# Nanobody substitutions at the interface with a Xanthomonadaceae DUF5076 domain-containing protein

Target sequence: MKPLVIPPAAQRDESARQLISAWAAEKGLHCTLNIGMWHNSGRDEPASWGILLSDLARHAANALQEEYGLDSGDTLARIRQAFDMELADPTSDTTGAFNHGHS

Starting nanobody, numbered sequentially along the chain: QVQLQESGGGLVQPGGSLTLSCAASGYWSSIYAVGWFRQAPGKENEGVAAIILKFDSITYADSVKGRFTISRDNAKDTVYLRMNSLKPEDTAIYYCASVGRDARFGPEFDYWGQGTQVTVSS

The two are predicted to dock like this:
């Protein structure tokens, strides 16, 4: 198994911080999250996680357009729809596996 | 580079009110978040309130919840801190600070104002 490549900007920046590590493993999503960084600096951490997730969606849409030619606006709309539906009614059972961590 | 200027400090009796202003120069659209901080004599700087401007996402320190209100006026490029029910413990220099949109994922506030004194005494 191989982790994804560390982005060049993160390699260059001595103050770079990893925010999330996410793996498909053991039939589930397993995450280590950098919890508390914004909270400890006095900012709304739930909102900050929401903004981070939004930027990831835009990165995914851009990558899908580049790799498969999918329209990025349509892609974002489909990502948002699935996101909202999953939060309202998750498909995974309550025994689904995911982890929380601190770094 | 954004520049911040606080105003509205002064001397007030316990139970009184003040409203602080944090005016930003010419770079308002580049600001992601604004925070209010305070430093009392001999104490460390502490966060008081913060707002993420795009969403009006607001946080308060426990010591000021229910007494202080952060708000903003986009037409004046200004963030406010309305302070009610003031106590002697609120005596401090109050600073506003901002996070730029380019730095939103880091923990630090990048630009700081000069501070304004608030003194609460009989």
């Amino acid at each position: 198994m191989k982790p994804l490549v560390i982005p060049p900007a993160a390699q260059r920046d001595e103050s770079a911080r990893q925010l999330i590590s996410a793996w498909a493993a053991e039939k589930g999503l397993h995450c280590t999250l950098n919890i508390g960084m914004w909270h400890n600096s006095g900012r709304d951490e739930p909102a900050s996680w929401g903004i981070l997730l939004s930027d990831l969606a835009r990165h995914a849409a851009n990558a899908l357009q580049e790799e498969y030619g999918l329209d990025s606006g349509d892609t974002l709309a489909r990502i948002r729809q699935a996101f909202d539906m999953e939060l309202a009614d998750p498909t995974s059972d309550t025994t689904g596996a995911f982890n929380h961590g601190h770094s | 580079q954004v520049q911040l200027q606080e105003s509205g400090g002064g001397l007030v009796q316990p139970g009184g009110s003040l409203t602080l202003s944090c005016a930003a120069s010419g770079y308002w659209s580049s600001i992601y978040a604004v925070g209010w901080f305070r430093q009392a004599p001999g104490k460390e700087n502490e966060g008081v309130a913060a707002i993420i401007l795009k969403f009006d996402s607001i946080t308060y320190a426990d010591s000021v919840k229910g007494r202080f209100t952060i708000s903003r006026d986009n037409a004046k490029d200004t963030v406010y801190l309305r302070m009610n029910s003031l106590k002697p413990e609120d005596t401090a220099i109050y600073y506003c600070a901002s996070v730029g949109r380019d730095a939103r994922f880091g923990p630090e506030f990048d630009y700081w104002g000069q501070g304004t004194q608030v003194t609460v005494s009989s």

All structures and binding outcomes described here were computed predictions rather than measurements.

## CDR2 and CDR3 around target R43 and D44

Trial 1 introduced R104V into CDR3 of the starting nanobody, the initial template. R104 had formed a salt bridge with target D55 and a backbone hydrogen bond to target R43, while lying near the like-charged target R58. The substitution was predicted to impair binding. The variant could not be placed reliably, but valine cannot pair with D55, and that loss probably outweighed any relief of repulsion.

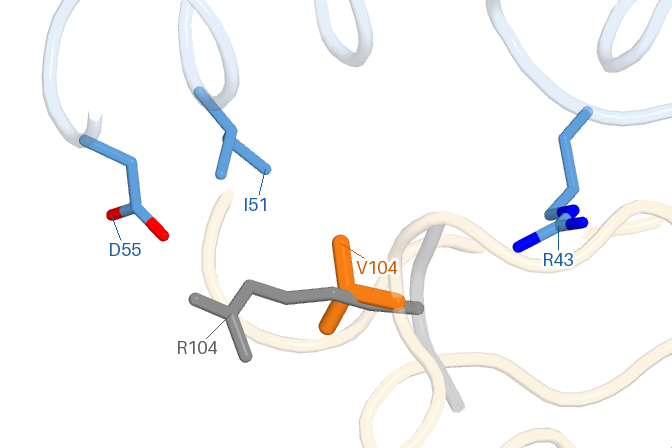
R104V beside target R43, I51 and D55, with the old side chain gray, the new one orange and target residues blue. Only one of the repeated predictions is pictured each time, with dashes for its possible hydrogen bonds; the text goes by what most predictions agree on, which may be fewer bonds.

Trial 2 combined S57T in CDR2 with V99R and E108V in CDR3. S57 had packed and hydrogen-bonded with target D44, V99 had rested against target R43, and E108 had grazed that arginine. Together they were predicted to impair binding. No dependable pose emerged. Added positive charge and lost negative charge near R43 may have been unfavorable, although the effects were not separated.

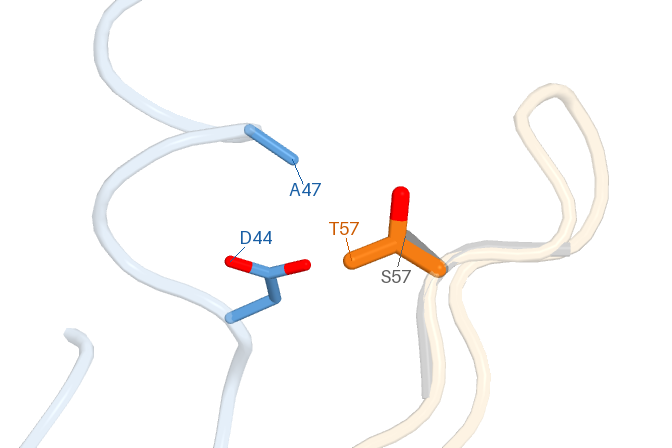
S57T near target D44 and A47, overlaid on the template's pose.

Trial 3 tested T59I in CDR2, where threonine had hydrogen-bonded to the backbone of target G42 and packed against target D44. Predicted binding was essentially unchanged, and the template was retained. The pose was too uncertain to show whether anything compensated for the missing hydroxyl.

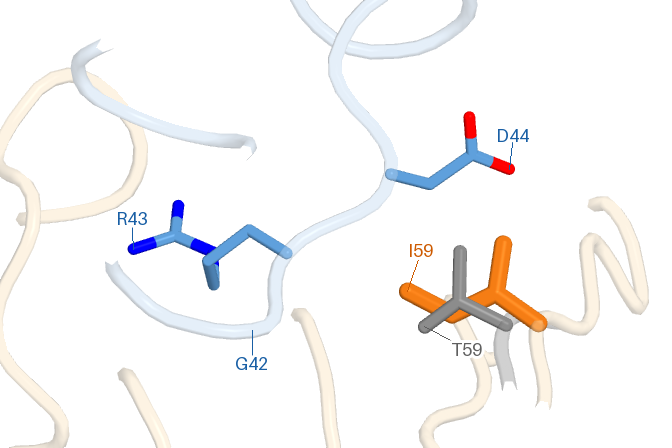
T59I with target G42, R43 and D44.

In trial 4, F109M replaced a CDR3 ring that had lain against target R43. This was predicted to impair binding. The variant's placement was unresolved, but a flexible methionine may support arginine less well than a flat aromatic face does.

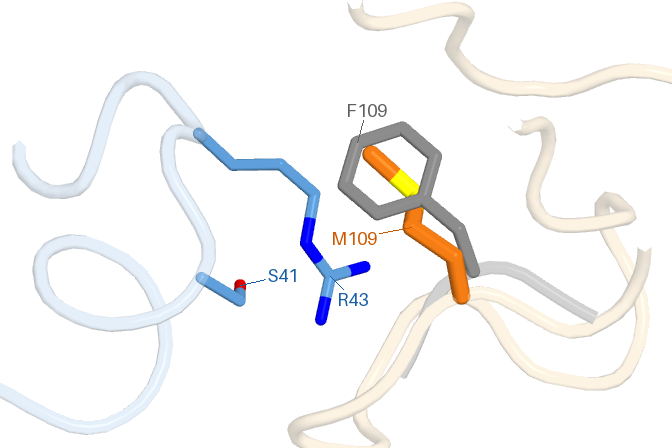
F109M beside target S41 and R43.

Trial 5 made I58N at a CDR2 position with no consistent target contact. It had little predicted effect on binding and was not kept. Although no reliable pose was obtained, the result suited a side chain outside the interface.

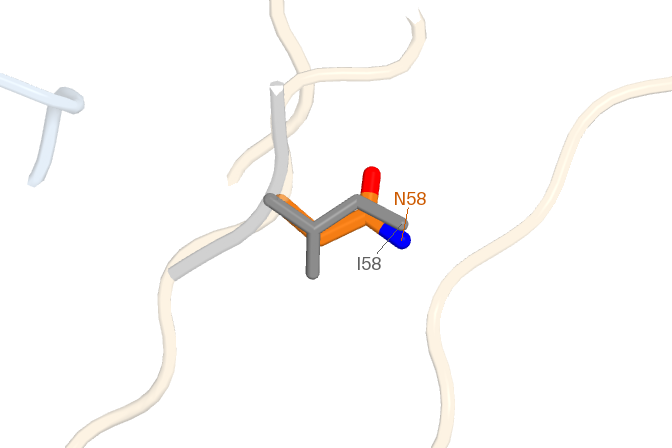
I58N, with no target residue close enough to be drawn.

## CDR3 between target R17 and the I51 helix

Trial 6 introduced P107Y. The nanobody's proline had packed against target R17 and M37, with backbone hydrogen bonds to target S41 and R43. Tyrosine was predicted to impair binding. With the pose uncertain, one inference was that proline's compact ring fitted the site and held the CDR3 backbone in shape.

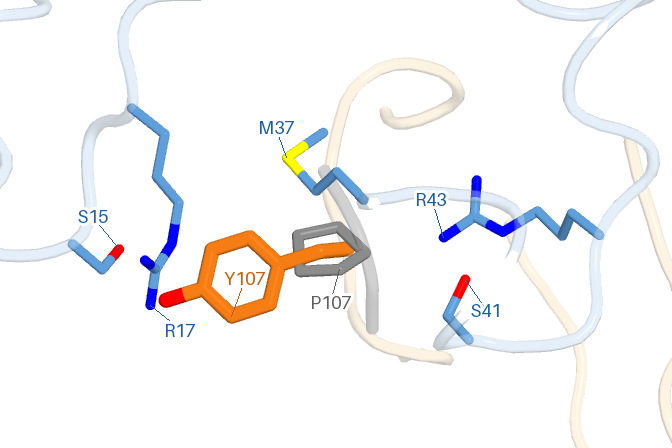
P107Y among target S15, R17, M37, S41 and R43.

Trial 7 tested the adjacent G106F, where glycine had contributed only a backbone hydrogen bond to target R43. The substitution was predicted to improve binding, and this variant became the template. F106 kept the bond and added packing against S15 and R17 in a target loop. Its ring probably covered surface that glycine had left unused.

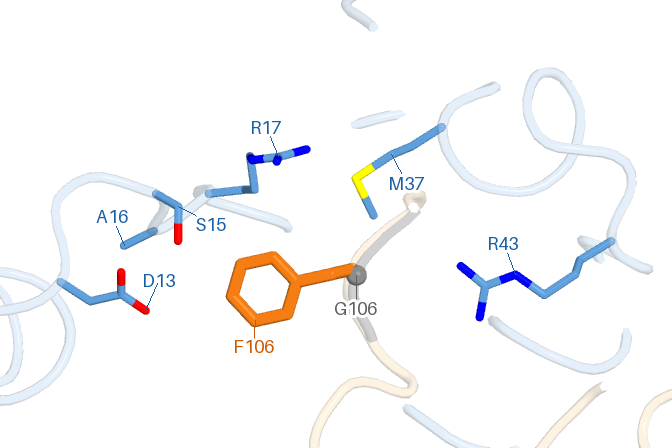
G106F with target D13, S15, A16, R17, M37 and R43.

Trial 8 combined Y32V in CDR1 with V99Y and F105S in CDR3. Y32 had contacted target I51, and V99 target R43. F105 had packed against helical target residues W38, I51, L52 and D55, with a backbone hydrogen bond to W38. The set was predicted to impair binding severely. No trustworthy pose resulted, but removing two rings from a largely hydrophobic patch was a plausible cause.

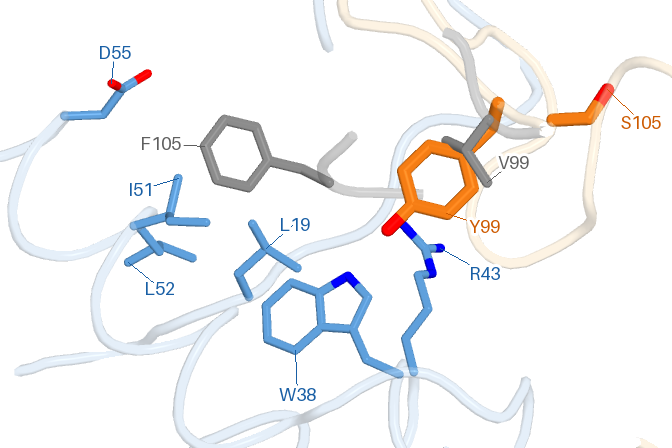
F105S and V99Y near target L19, W38, R43, I51, L52 and D55, overlaid on the template's pose.

Trial 9 applied F105S alone, removing the same ring from target W38, I51, L52 and D55. It too was predicted to impair binding severely. The pose again remained undetermined, but this substitution alone sufficed for a large loss. F105 probably served as a hydrophobic anchor that a small, polar serine could not replace.

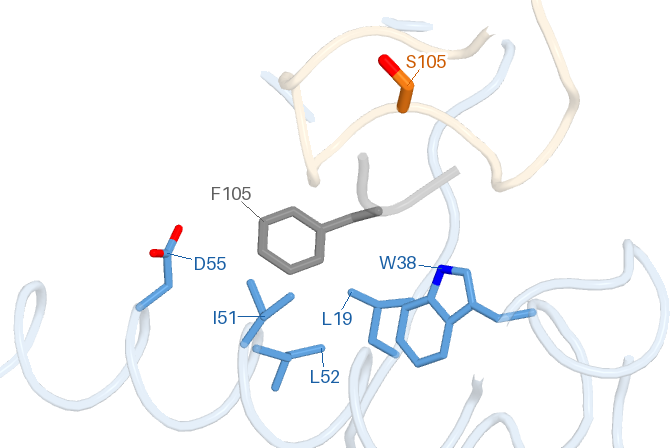
F105S near target L19, W38, I51, L52 and D55, overlaid on the template's pose.

## The S41–D44 segment and CDR1

Trial 10 repeated T59I, now on the F106 template, where T59 still hydrogen-bonded to target G42 and touched target D44. This time it was predicted to improve binding and was carried forward. I59 gave up the hydrogen bond but packed against both target R43 and D44. Elsewhere, P107 gained contact with target W38 and lost its bond to S41, while S57 lost its packing on D44. Given the neutral trial 3, the extra nonpolar contact may have paid off only once F106 had helped settle the interface.

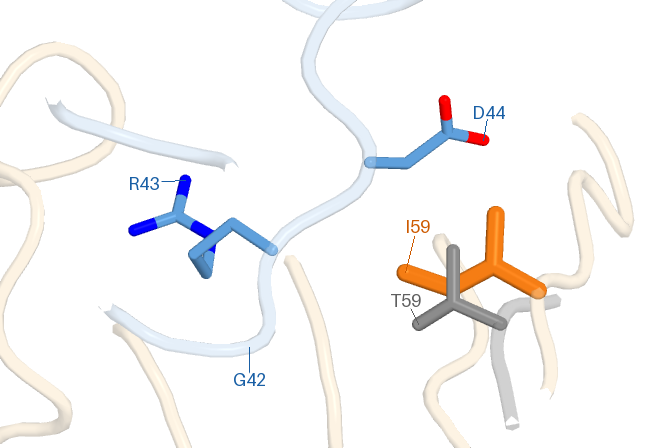
T59I beside target G42, R43 and D44.

Trial 11 enlarged the CDR3 ring lying against target R43 through F109W. Predicted binding stayed about the same, so the template stood. W109 preserved that packing and hydrogen-bonded to the backbone of target S41, presumably through its indole NH. Packing against target W38 shifted from P107 to F105, and P107 regained its bond to S41. The added hydrogen bonds thus brought no evident net benefit.

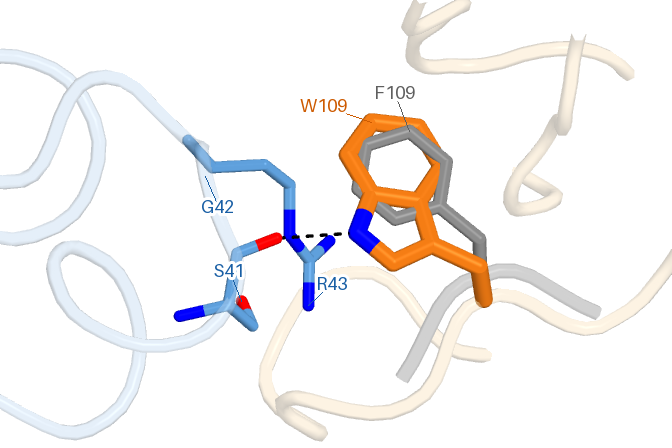
F109W with target S41, G42 and R43.

Trial 12 joined Y32F in CDR1 to A50P and F55I in CDR2. Both aromatic residues had packed against target I51, whereas A50 had only brushed target G42. The combination was predicted to impair binding markedly. F32 still met I51 and P50 packed against G42, but I55 scarcely reached A47 and I51. Target R43 also lost its contact with I59 and its bond to P107. Reduced coverage of I51 or backbone strain from proline could have been responsible.

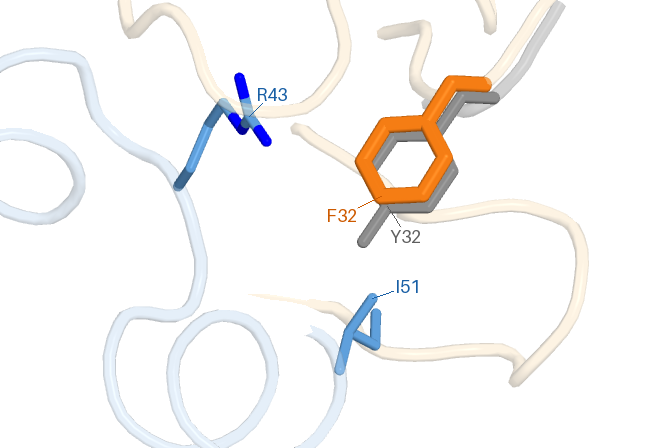
Y32F near target R43 and I51.

Trial 13 combined Y32F and A33T in CDR1 with F109W. Y32 had packed against target I51 and F109 against target R43, while A33 had made no stable contact. These substitutions were predicted to improve binding, and all three entered the template. F32 retained I51, T33 lightly touched R43, and W109 packed against R43 and bonded to the target S41 backbone. P107 lost its W38 contact and R43 bond. Because F109W alone had been neutral, the CDR1 changes probably contributed, separately or together with it, but the contacts did not show how.

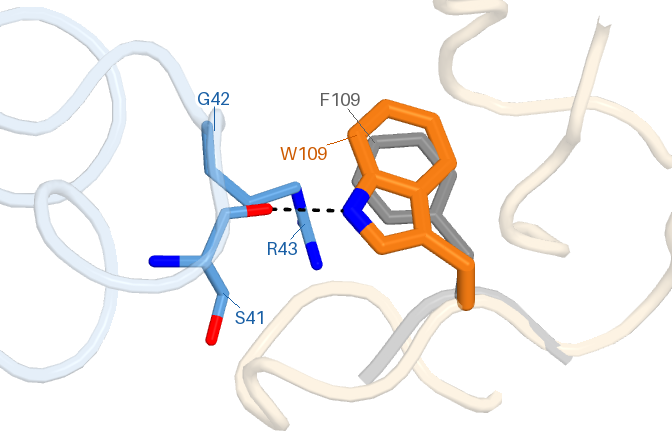
F109W beside target S41, G42 and R43.

## Nanobody positions flanking the target loops

Trial 14 introduced T33V, I59T and F106S. T33 had skimmed target R43, I59 had packed against R43 and D44, and F106 had covered target S15 and R17. A large impairment of binding was predicted. V33 packed against R43, while T59 recovered its bond to G42 but lost R43. S106 kept only the backbone bond to R43. The loss probably reflected removal of two previously favorable side chains, in unknown proportions.

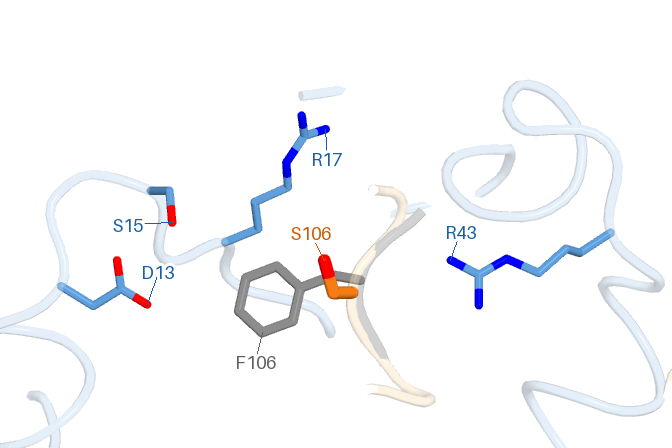
F106S with target D13, S15, R17 and R43.

Trial 15 made S57G, removing a CDR2 side chain that had hydrogen-bonded to target D44. Binding was predicted to change little, and serine was retained. G57 made only marginal contact with D44, while nanobody F55 gained packing against target A47. The hydrogen bond was perhaps worth little, or the new contact offset its loss.

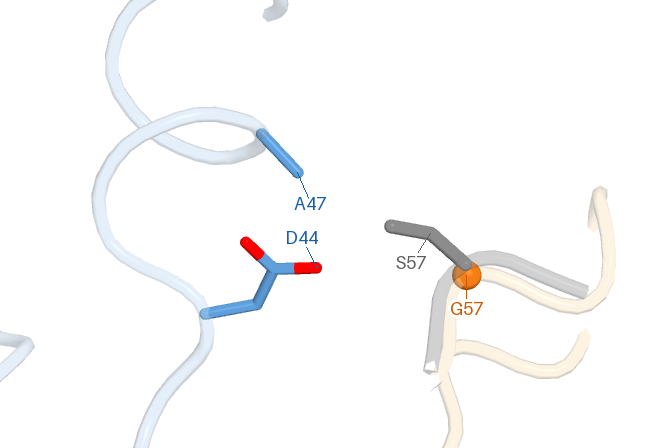
S57G near target D44 and A47.

Trial 16 combined I52V and I59P in CDR2 with V99P in CDR3. Both isoleucines had contacted target D44, and I59 and V99 had contacted target R43. The trio was predicted to impair binding. These contacts persisted except that between position 59 and R43, and P107 and W109 each gained a hydrogen bond to target S41. The lost packing, or the backbone restrictions of two prolines, may have outweighed those bonds.

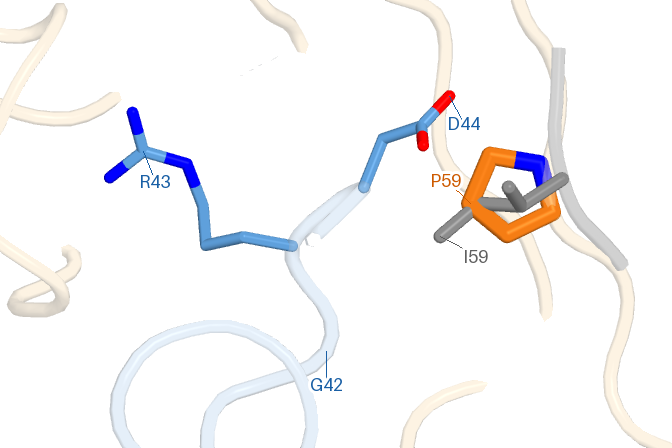
I59P with target G42, R43 and D44.

Trial 17 tested A50G, F106W and E108Q. A50 had grazed target G42, F106 had packed against target S15 and R17, and E108 had formed a salt bridge with R17 in this template. Impaired binding was predicted. G50 had no steady contact, W106 kept only its backbone bond to target R43, and Q108 barely reached R17 and R43. Losing both ring packing and charge pairing at R17 was a likely explanation, although neither was tested alone.

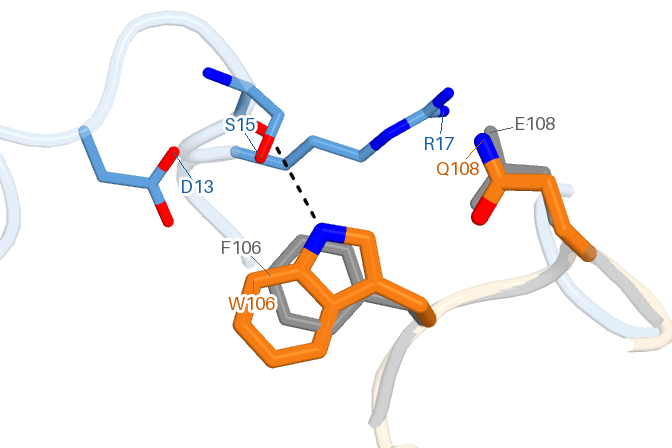
F106W and E108Q near target D13, S15 and R17.

Trial 18 introduced V99W, replacing the small CDR3 side chain against target R43. It was predicted to impair binding substantially. W99 still packed against R43, F105 gained packing on target W38, and P107 gained a bond to target S41. These contacts did not explain the loss, though the bulky indole may have crowded the loop.

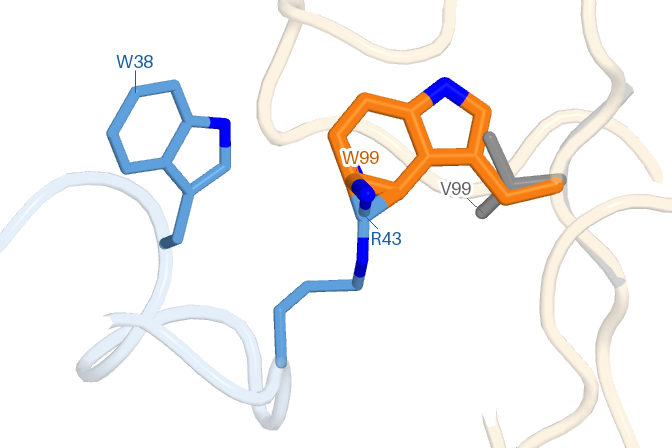
V99W beside target W38 and R43.

## The final interface

The best design was the template from trial 13, carrying Y32F, A33T, T59I, G106F and F109W. It was predicted to bind far better than the starting nanobody, with moderate confidence in the modelled interface.

Final nanobody sequence: QVQLQESGGGLVQPGGSLTLSCAASGYWSSIFTVGWFRQAPGKENEGVAAIILKFDSIIYADSVKGRFTISRDNAKDTVYLRMNSLKPEDTAIYYCASVGRDARFFPEWDYWGQGTQVTVSS

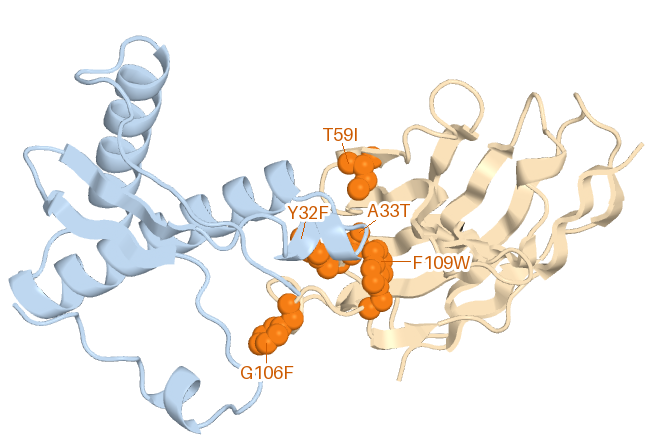
The final complex, with the target pale blue, the nanobody pale orange and side chains that differ from the start shown as orange spheres.

The predictions favored an interface carried mainly by CDR3. On the target's helical surface, they favored a large hydrophobic ring at nanobody position 105 against I51 and L52, and a positive R104 paired with D55. Aromatic residues at nanobody positions 32 and 55 also covered I51, although neither was varied alone. At target S15 and R17, the preferred arrangement was nanobody F106 followed by a compact P107, with acidic E108 as a less certain contributor. Around target R43 and D44, it was a small V99, an aromatic residue at 109 and, with F106 present, a nonpolar I59.

The predictions disfavored serine at 105, valine at 104, methionine at 109 and bulky rings at 99 or 107. Combinations that introduced proline or replaced F106 also fared poorly, whereas positions 57 and 58 tolerated the single substitutions tried. Overall, well-fitted nonpolar packing appeared to matter more than additional hydrogen bonds.